# Nanobody substitutions against a DUF2442 domain-containing protein from the Telluria group

Target sequence: MSGKNGFPPSLGVEVVEIDESGLRLDLGTESLWLSYADFPWFAGQPAELVRAVERSAPEHLYWPALDIDLSLASIRDPSAFPLIAAHP

Starting nanobody, numbered sequentially along the chain: QVQLVESGGGSVQAGGSLRLSCAASGNISELVGMGWFRQGPGKEREGVASIRLLRDKTYYTDSVKGRFTISQDNAKNTIYLQMNSLKPEDTAMYFCAGRVASYGESLPPADFDYWGRGTQVTVSS

Here is the predicted structure of the unmutated complex.
Amino acid sequence: MSGKNGFPPSLGVEVVEIDESGLRLDLGTESLWLSYADFPWFAGQPAELVRAVERSAPEHLYWPALDIDLSLASIRDPSAFPLIAAHP
Amino acid sequence: QVQLVESGGGSVQAGGSLRLSCAASGNISELVGMGWFRQGPGKEREGVASIRLLRDKTYYTDSVKGRFTISQDNAKNTIYLQMNSLKPEDTAMYFCAGRVASYGESLPPADFDYWGRGTQVTVSS
């Protein structure tokens, strides 16, 4: 009984697919795709590290093992934030 | 969309201090990091200091370490740059910037998504 009276249900996140091109997140209310083209920091990482994701706030995700902070806005519309796609 | 508004710029003699403020408004929950950048006459924009908002972790370019301090006030959605021991070479337009994704230390301008209009800092000898 982590929630007390008046608290909303816990927000969640789960990595439900990982393949050569990216990963898929299930937030319960929506499913989001993260391509390695847009988020290159995930490419080549061990699957267990990529799966260890937290919903640190309603609009934020954190990967503790990778030390990556992402807003959901960046995932929903990567083309609106083209600078996150580039990686030398 | 996020709006960033800088304030606190001005003129000061060498050895003096200034404190810059940057207030964020709009969809500020999008931000995971913010920073200060500067551009002198005829020079490229360079990173000065940045902060990862959720980790409260700070980064500085070498030329300002020990003299400048970046900080945040989450209640006011504002970051600050305390600039001490100012030198004429610190003269520049200073810009606040914000980012929606963060991985490691980041001072390159290319890593930031939102920009303020800037505030001028002039340090006379």

All structures and binding outcomes here are computed predictions, and none has been measured.

## CDR3 and the target's W41 and F81

Would A101F and Y114G, both in CDR3, hurt how the binder sticks to the target? Yes, they are predicted to hurt. F101 keeps alanine's contact with target W41 and also reaches I68 and L70, while binder S102 gains a hydrogen bond to target D69. However, G114 has no ring to lay against target F81, and binder E30 loses its hydrogen bond to target S71. These losses may outweigh the added packing. The starting design remains the current lead.

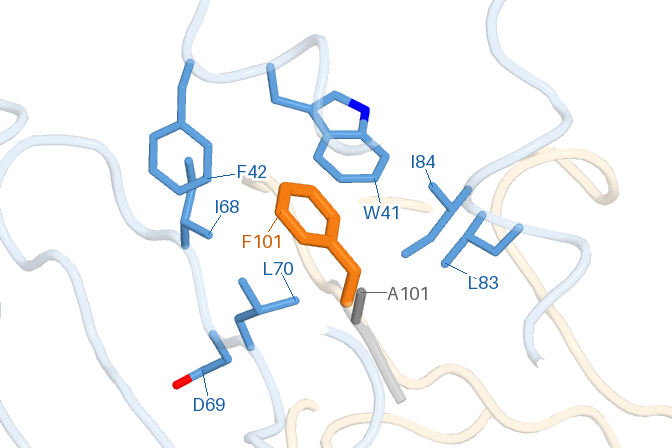
A101F near target W41, I68 and L70, with the old side chain gray, the new one orange and target residues blue. Each close-up shows one of several predicted models, with close polar atoms joined by dashes; the discussion ignores those that don't recur across predictions.

Could V100Y with D113L boost affinity? No, this CDR3 pair likely reduces it. Y100 keeps valine's backbone hydrogen bonds to target S71 and its contact with F81, but rests against S71 and A73 instead of S74. L113 trades target F81 for I84. Binder Y114 also leaves F81, and E30 loses its bond to target S71, so the bulkier side chains may be unsettling their neighbours.

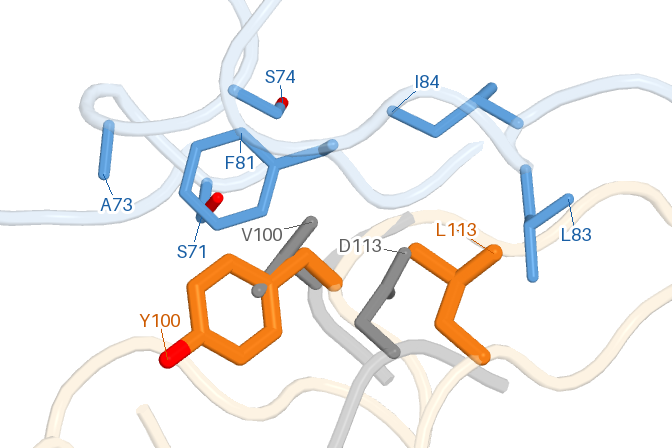
V100Y and D113L with target S71, A73, S74, F81 and I84.

With F112Y and D113A in CDR3, would the binder hold on more firmly? No, it is predicted to hold about as firmly as before. Neither phenylalanine nor tyrosine at 112 makes lasting contact with the target. A113 only grazes target F81, which the aspartate lies against, suggesting that this aspartate is dispensable. The current lead is unchanged.

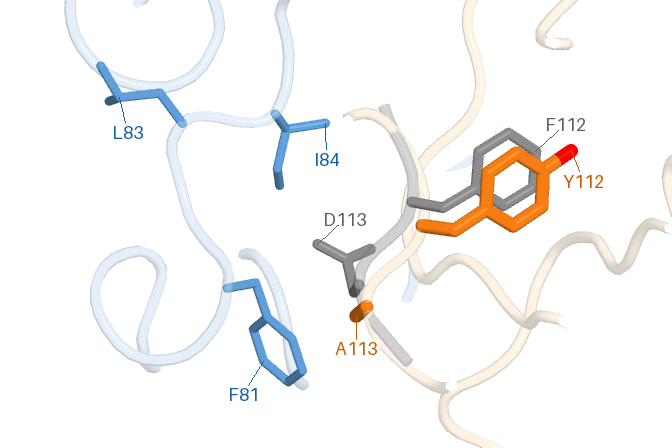
D113A and F112Y near target F81, L83 and I84.

## CDR1, CDR2 and CDR3 around the target's H60 and S71

Does L54T in CDR2, together with D113A, reduce the binder's hold? No, the predicted hold becomes firmer. T54 sits against target H60 as leucine does, and A113 again only brushes F81. A small polar side chain may suit the surroundings of target H60 and D69, but no new contact explains the gain. The previous trial points toward L54T without isolating it. Both substitutions enter the current lead.

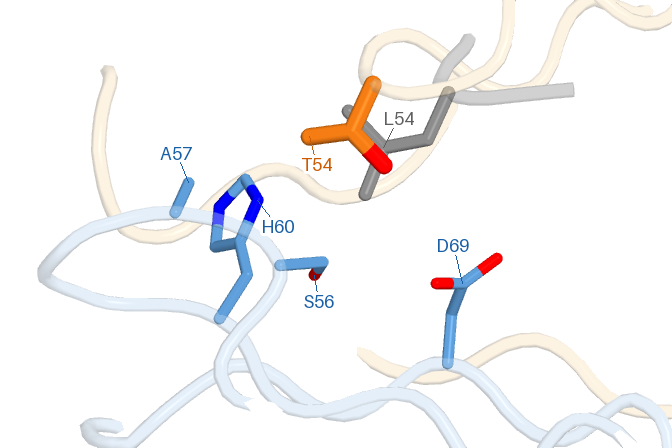
L54T beside target H60 and D69.

Do S29L in CDR1 and V100L in CDR3 leave the target bound more firmly than the current lead does? No, less firmly, according to the prediction. Both positions keep their backbone hydrogen bonds, to target H60 and S71 respectively. Yet L29 loses serine's contact with target E59, L100 loses valine's with S74 and F81, and binder Y114 comes off F81. Leucine may be a poor neighbour for a glutamate, though either substitution could be responsible.

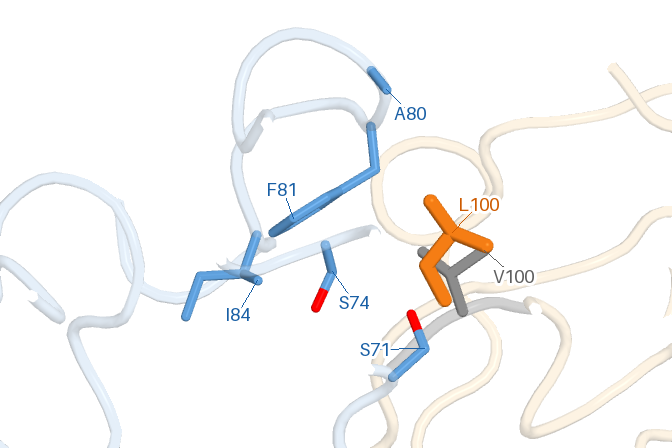
V100L near target S71, S74 and F81.

Is predicted binding stronger or weaker with V100M and Y103L in CDR3? Much weaker. M100 still touches target F81 and pairs with the S71 backbone, but gives up a further hydrogen bond to S71 and the contact with S74. Binder S29 and Y114 also lose their packing on target E59 and F81. L103 touches target W41 and I68 just as tyrosine does, but may cover them less well than a broad aromatic ring.

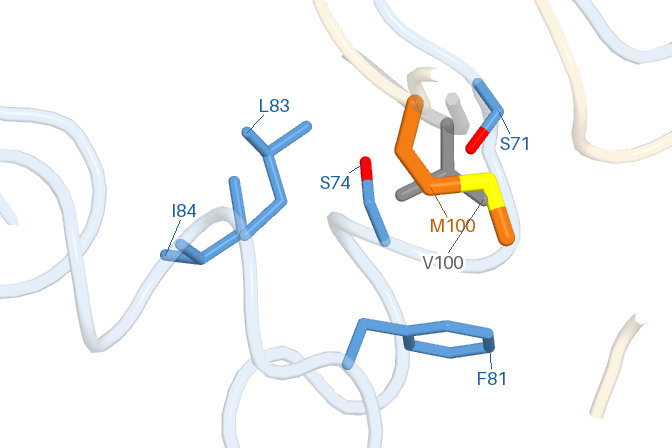
V100M near target S71, S74 and F81.

Would S29R and E30M in CDR1 hurt binding? Yes, they are predicted to. Arginine might seem a natural partner for target E59, but R29 forms no salt bridge and loses serine's contact there, keeping only the backbone bond to H60. M30 retains the bond to target S71 while moving from A73 to F81. Binder V100 loses its backbone pairing with S71, a plausible cost of that rearrangement.

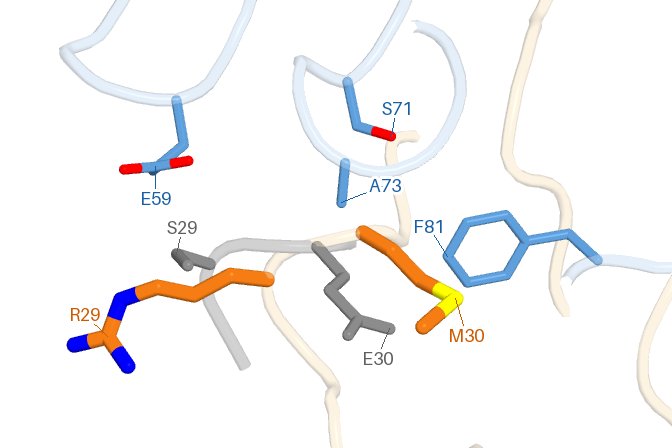
E30M and S29R with target E59, S71, A73 and F81.

## The target strand around D67, I68 and D69

Could R55K in CDR2 and S102D in CDR3 boost affinity? No, they likely reduce it. K55 still lies against target Y62 but lacks arginine's salt bridge to D69. Binder R52 loses its bridge to D69 too, although T54 gains a hydrogen bond there. D102 preserves the backbone pairing with D69, yet places a negative charge beside an acidic residue, which may add to the cost.

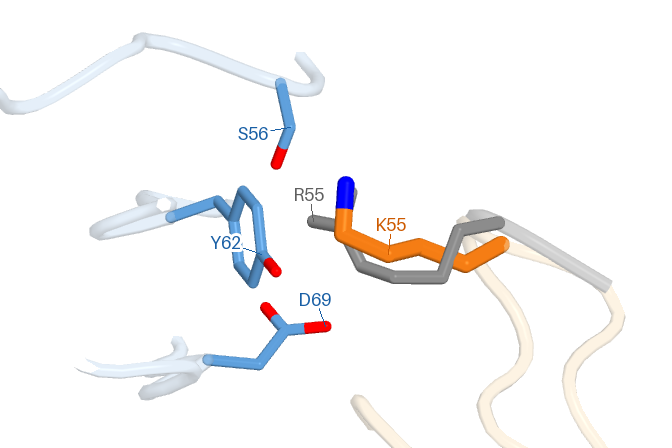
R55K beside target Y62 and D69.

With S102G and Y114F in CDR3, would the binder hold on more firmly? No, the modelled hold is less firm. G102 keeps the backbone pairing with target D69, and F114 keeps tyrosine's contact with F81. The only contact lost is between binder S29 and target E59, so the contacts explain little. Glycine may make the loop more flexible and costlier to fix in place.

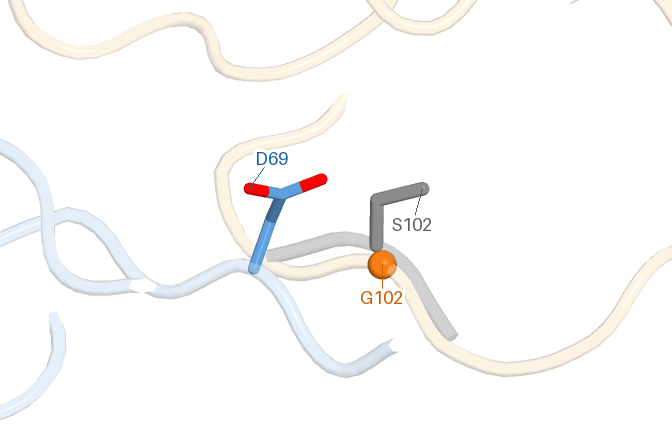
S102G beside target D69.

Does N27M in CDR1, together with S102W, reduce the binder's hold? No, the hold is predicted to become firmer. Position 27 has no persistent target contact before or after, and W102 makes the same backbone pairing with target D69 as serine. The contacts do not account for the gain, and an effect on loop shape is only a possibility. Both substitutions join the current lead.

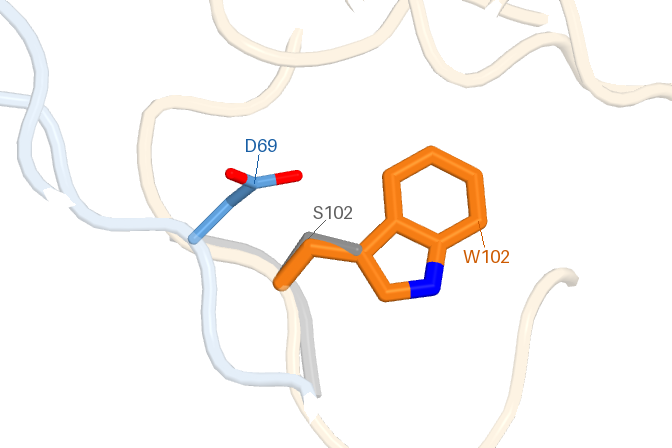
S102W beside target D69.

Do L31K in CDR1 and R55K leave the target bound more firmly than the current lead does? No, the prediction is for a looser hold. K31 keeps leucine's backbone bond to target H60. K55 rests on target Y62, which is also arginine's only steady contact in the current lead. Binder T54 gains a hydrogen bond and packing with target D69, while V32 loses contact with S71. Lysine may replace arginine's flat, charged group poorly, but L31K could equally be at fault.

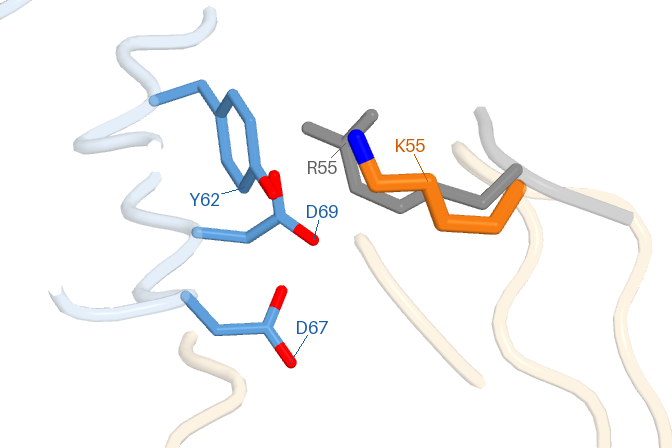
R55K with target Y62, D67 and D69.

Is predicted binding stronger or weaker with R55T and Y103R? Much weaker. The short T55 hardly reaches target Y62, although binder T54 gains a hydrogen bond to D69. R103 still touches target W41 and I68, but brings a charge to a hydrophobic surface that probably suits tyrosine's ring better. Touching the same residues need not mean fitting them equally well.

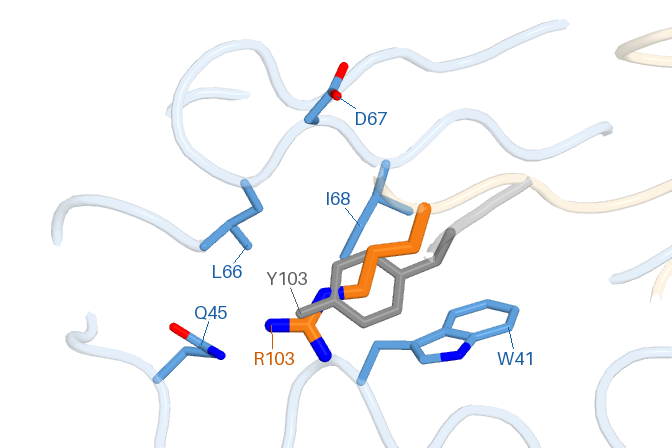
Y103R near target W41, D67 and I68.

Would R52K and R55D in CDR2 hurt binding? Yes, they are predicted to hurt. K52 keeps the salt bridges to target D67 and D69 but loses arginine's hydrogen bond to the D67 backbone. D55 loses contact with target Y62 and adds negative charge near those aspartates. Binder W102 now leans against D69, evidently without making up the difference.

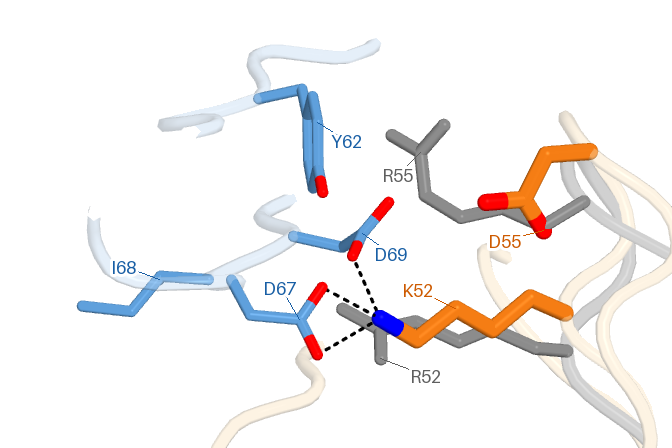
R52K and R55D with target Y62, D67 and D69.

Could R55P with Y103L boost affinity? No, predicted binding falls sharply. The complex has no reliable modelled arrangement, so the new contacts cannot be read. The substitutions remove the arginine that meets target Y62 and the ring that meets W41 and I68, and proline may also distort CDR2. Every trial that replaces Y103 shows a large drop, though always with a second substitution present.

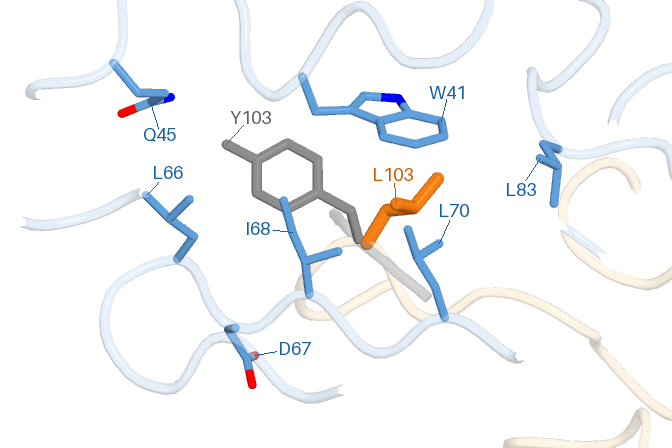
Y103L near target W41 and I68.

With R52K and W102G, would the binder hold on more firmly? No, it is expected to hold far less firmly. K52 again keeps its salt bridges but lacks the bond to the target D67 backbone, and G102 keeps the pairing with D69. Target D67 even gains a salt bridge from binder R55 and a backbone bond from G104. The contacts hardly explain so large a drop, but glycine at 102 again accompanies a loss, consistent with an overly flexible loop.

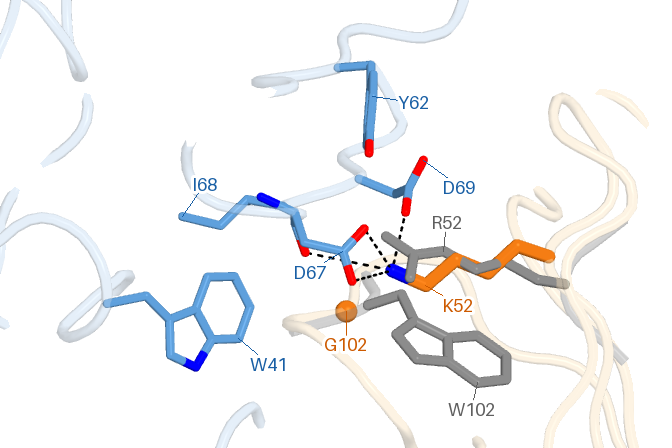
R52K and W102G with target W41, D67, I68 and D69.

## CDR3 and the target segment from A80 to A85

Does V100L with A110T, both in CDR3, reduce the binder's hold? No, the computed hold becomes firmer. L100 keeps the backbone pairing with target S71 and touches F81, but loses valine's further bond to S71 and its contact with S74. T110 skims target L83, I84 and A85, where alanine skims only L83. Both substitutions are carried into the current lead.

Elsewhere, binder Q1 gains a hydrogen bond to the target A80 backbone, M27 settles on F81, and S29 hydrogen-bonds to E59. Meanwhile, binder E30 loses its bond to target S71, V32 its packing on S71, and Y114 its packing on F81. The gain may come from this wider resettling. Since V100L fares worse alongside S29L in an earlier design, its effect may depend on context.

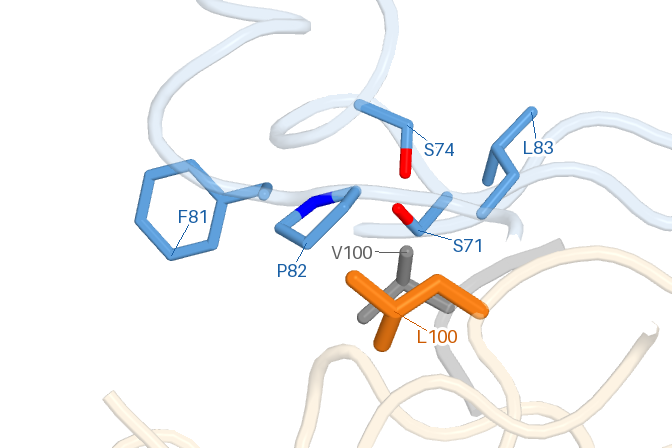
V100L with target S71, S74, F81 and L83.

Do L100H and Y114M in CDR3 leave the target bound more firmly than the current lead does? No, less firmly, by prediction. H100 touches target F81 but loses the backbone pairing with S71, and M114 gives up tyrosine's light contact with A80, F81 and P82. In CDR1, E30 regains its bond to target S71 and V32 packs against L70 and S71, but S29's bond to E59 and E30's contacts with E59 and H60 disappear. The broken backbone pairing is a plausible cause.

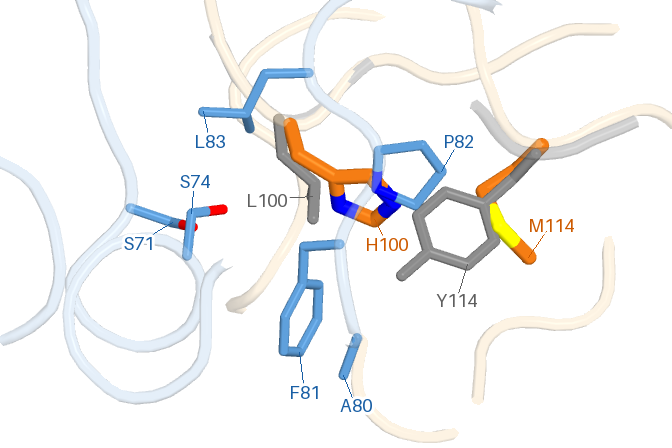
L100H and Y114M with target S71, A80, F81 and P82.

## What this target wants

The best design overall carries N27M, L54T, V100L, S102W, A110T and D113A. It is predicted to bind far better than the start, with a confidently modelled interface.

Final sequence: QVQLVESGGGSVQAGGSLRLSCAASGMISELVGMGWFRQGPGKEREGVASIRLTRDKTYYTDSVKGRFTISQDNAKNTIYLQMNSLKPEDTAMYFCAGRLAWYGESLPPTDFAYWGRGTQVTVSS

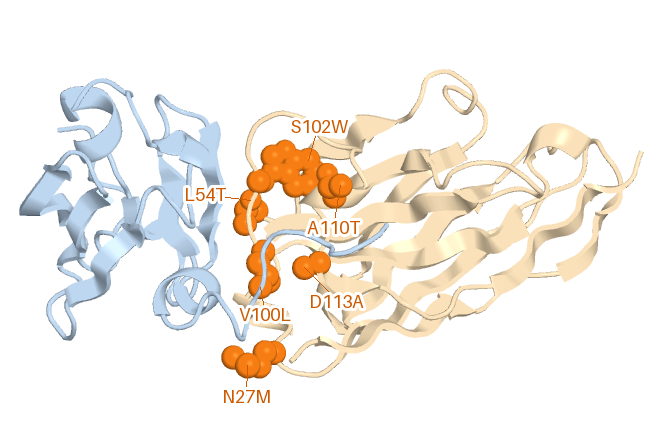
The final complex, with the target pale blue, the binder pale orange and side chains that differ from the start as orange spheres.

The predictions favor a CDR3 whose backbone pairs with target S71 and D69 through positions 100 and 102. Valine or, in the right context, leucine suits 100 beside target F81, and the best design has tryptophan at 102. Target W41 and I68 appear to want tyrosine's ring at binder 103, with a small A101 alongside. Alanine suffices at binder 113, against target P82, L83 and I84.

In CDR2, the predictions favor arginine at 52 for target D67 and D69, arginine at 55 for Y62 and D69, and a small polar threonine at 54 for H60 and D69. In CDR1, they favor backbone bonds to target H60, with serine at 29 and glutamate at 30 beside E59.

They disfavor replacing Y103 or either arginine, even with lysine at 52 or 55. They also disfavor glycine at 102, acidic residues near the target's aspartates, bulky residues at 29, and tyrosine, methionine or histidine at 100. Because every trial pairs its substitutions, each of these preferences is an inference.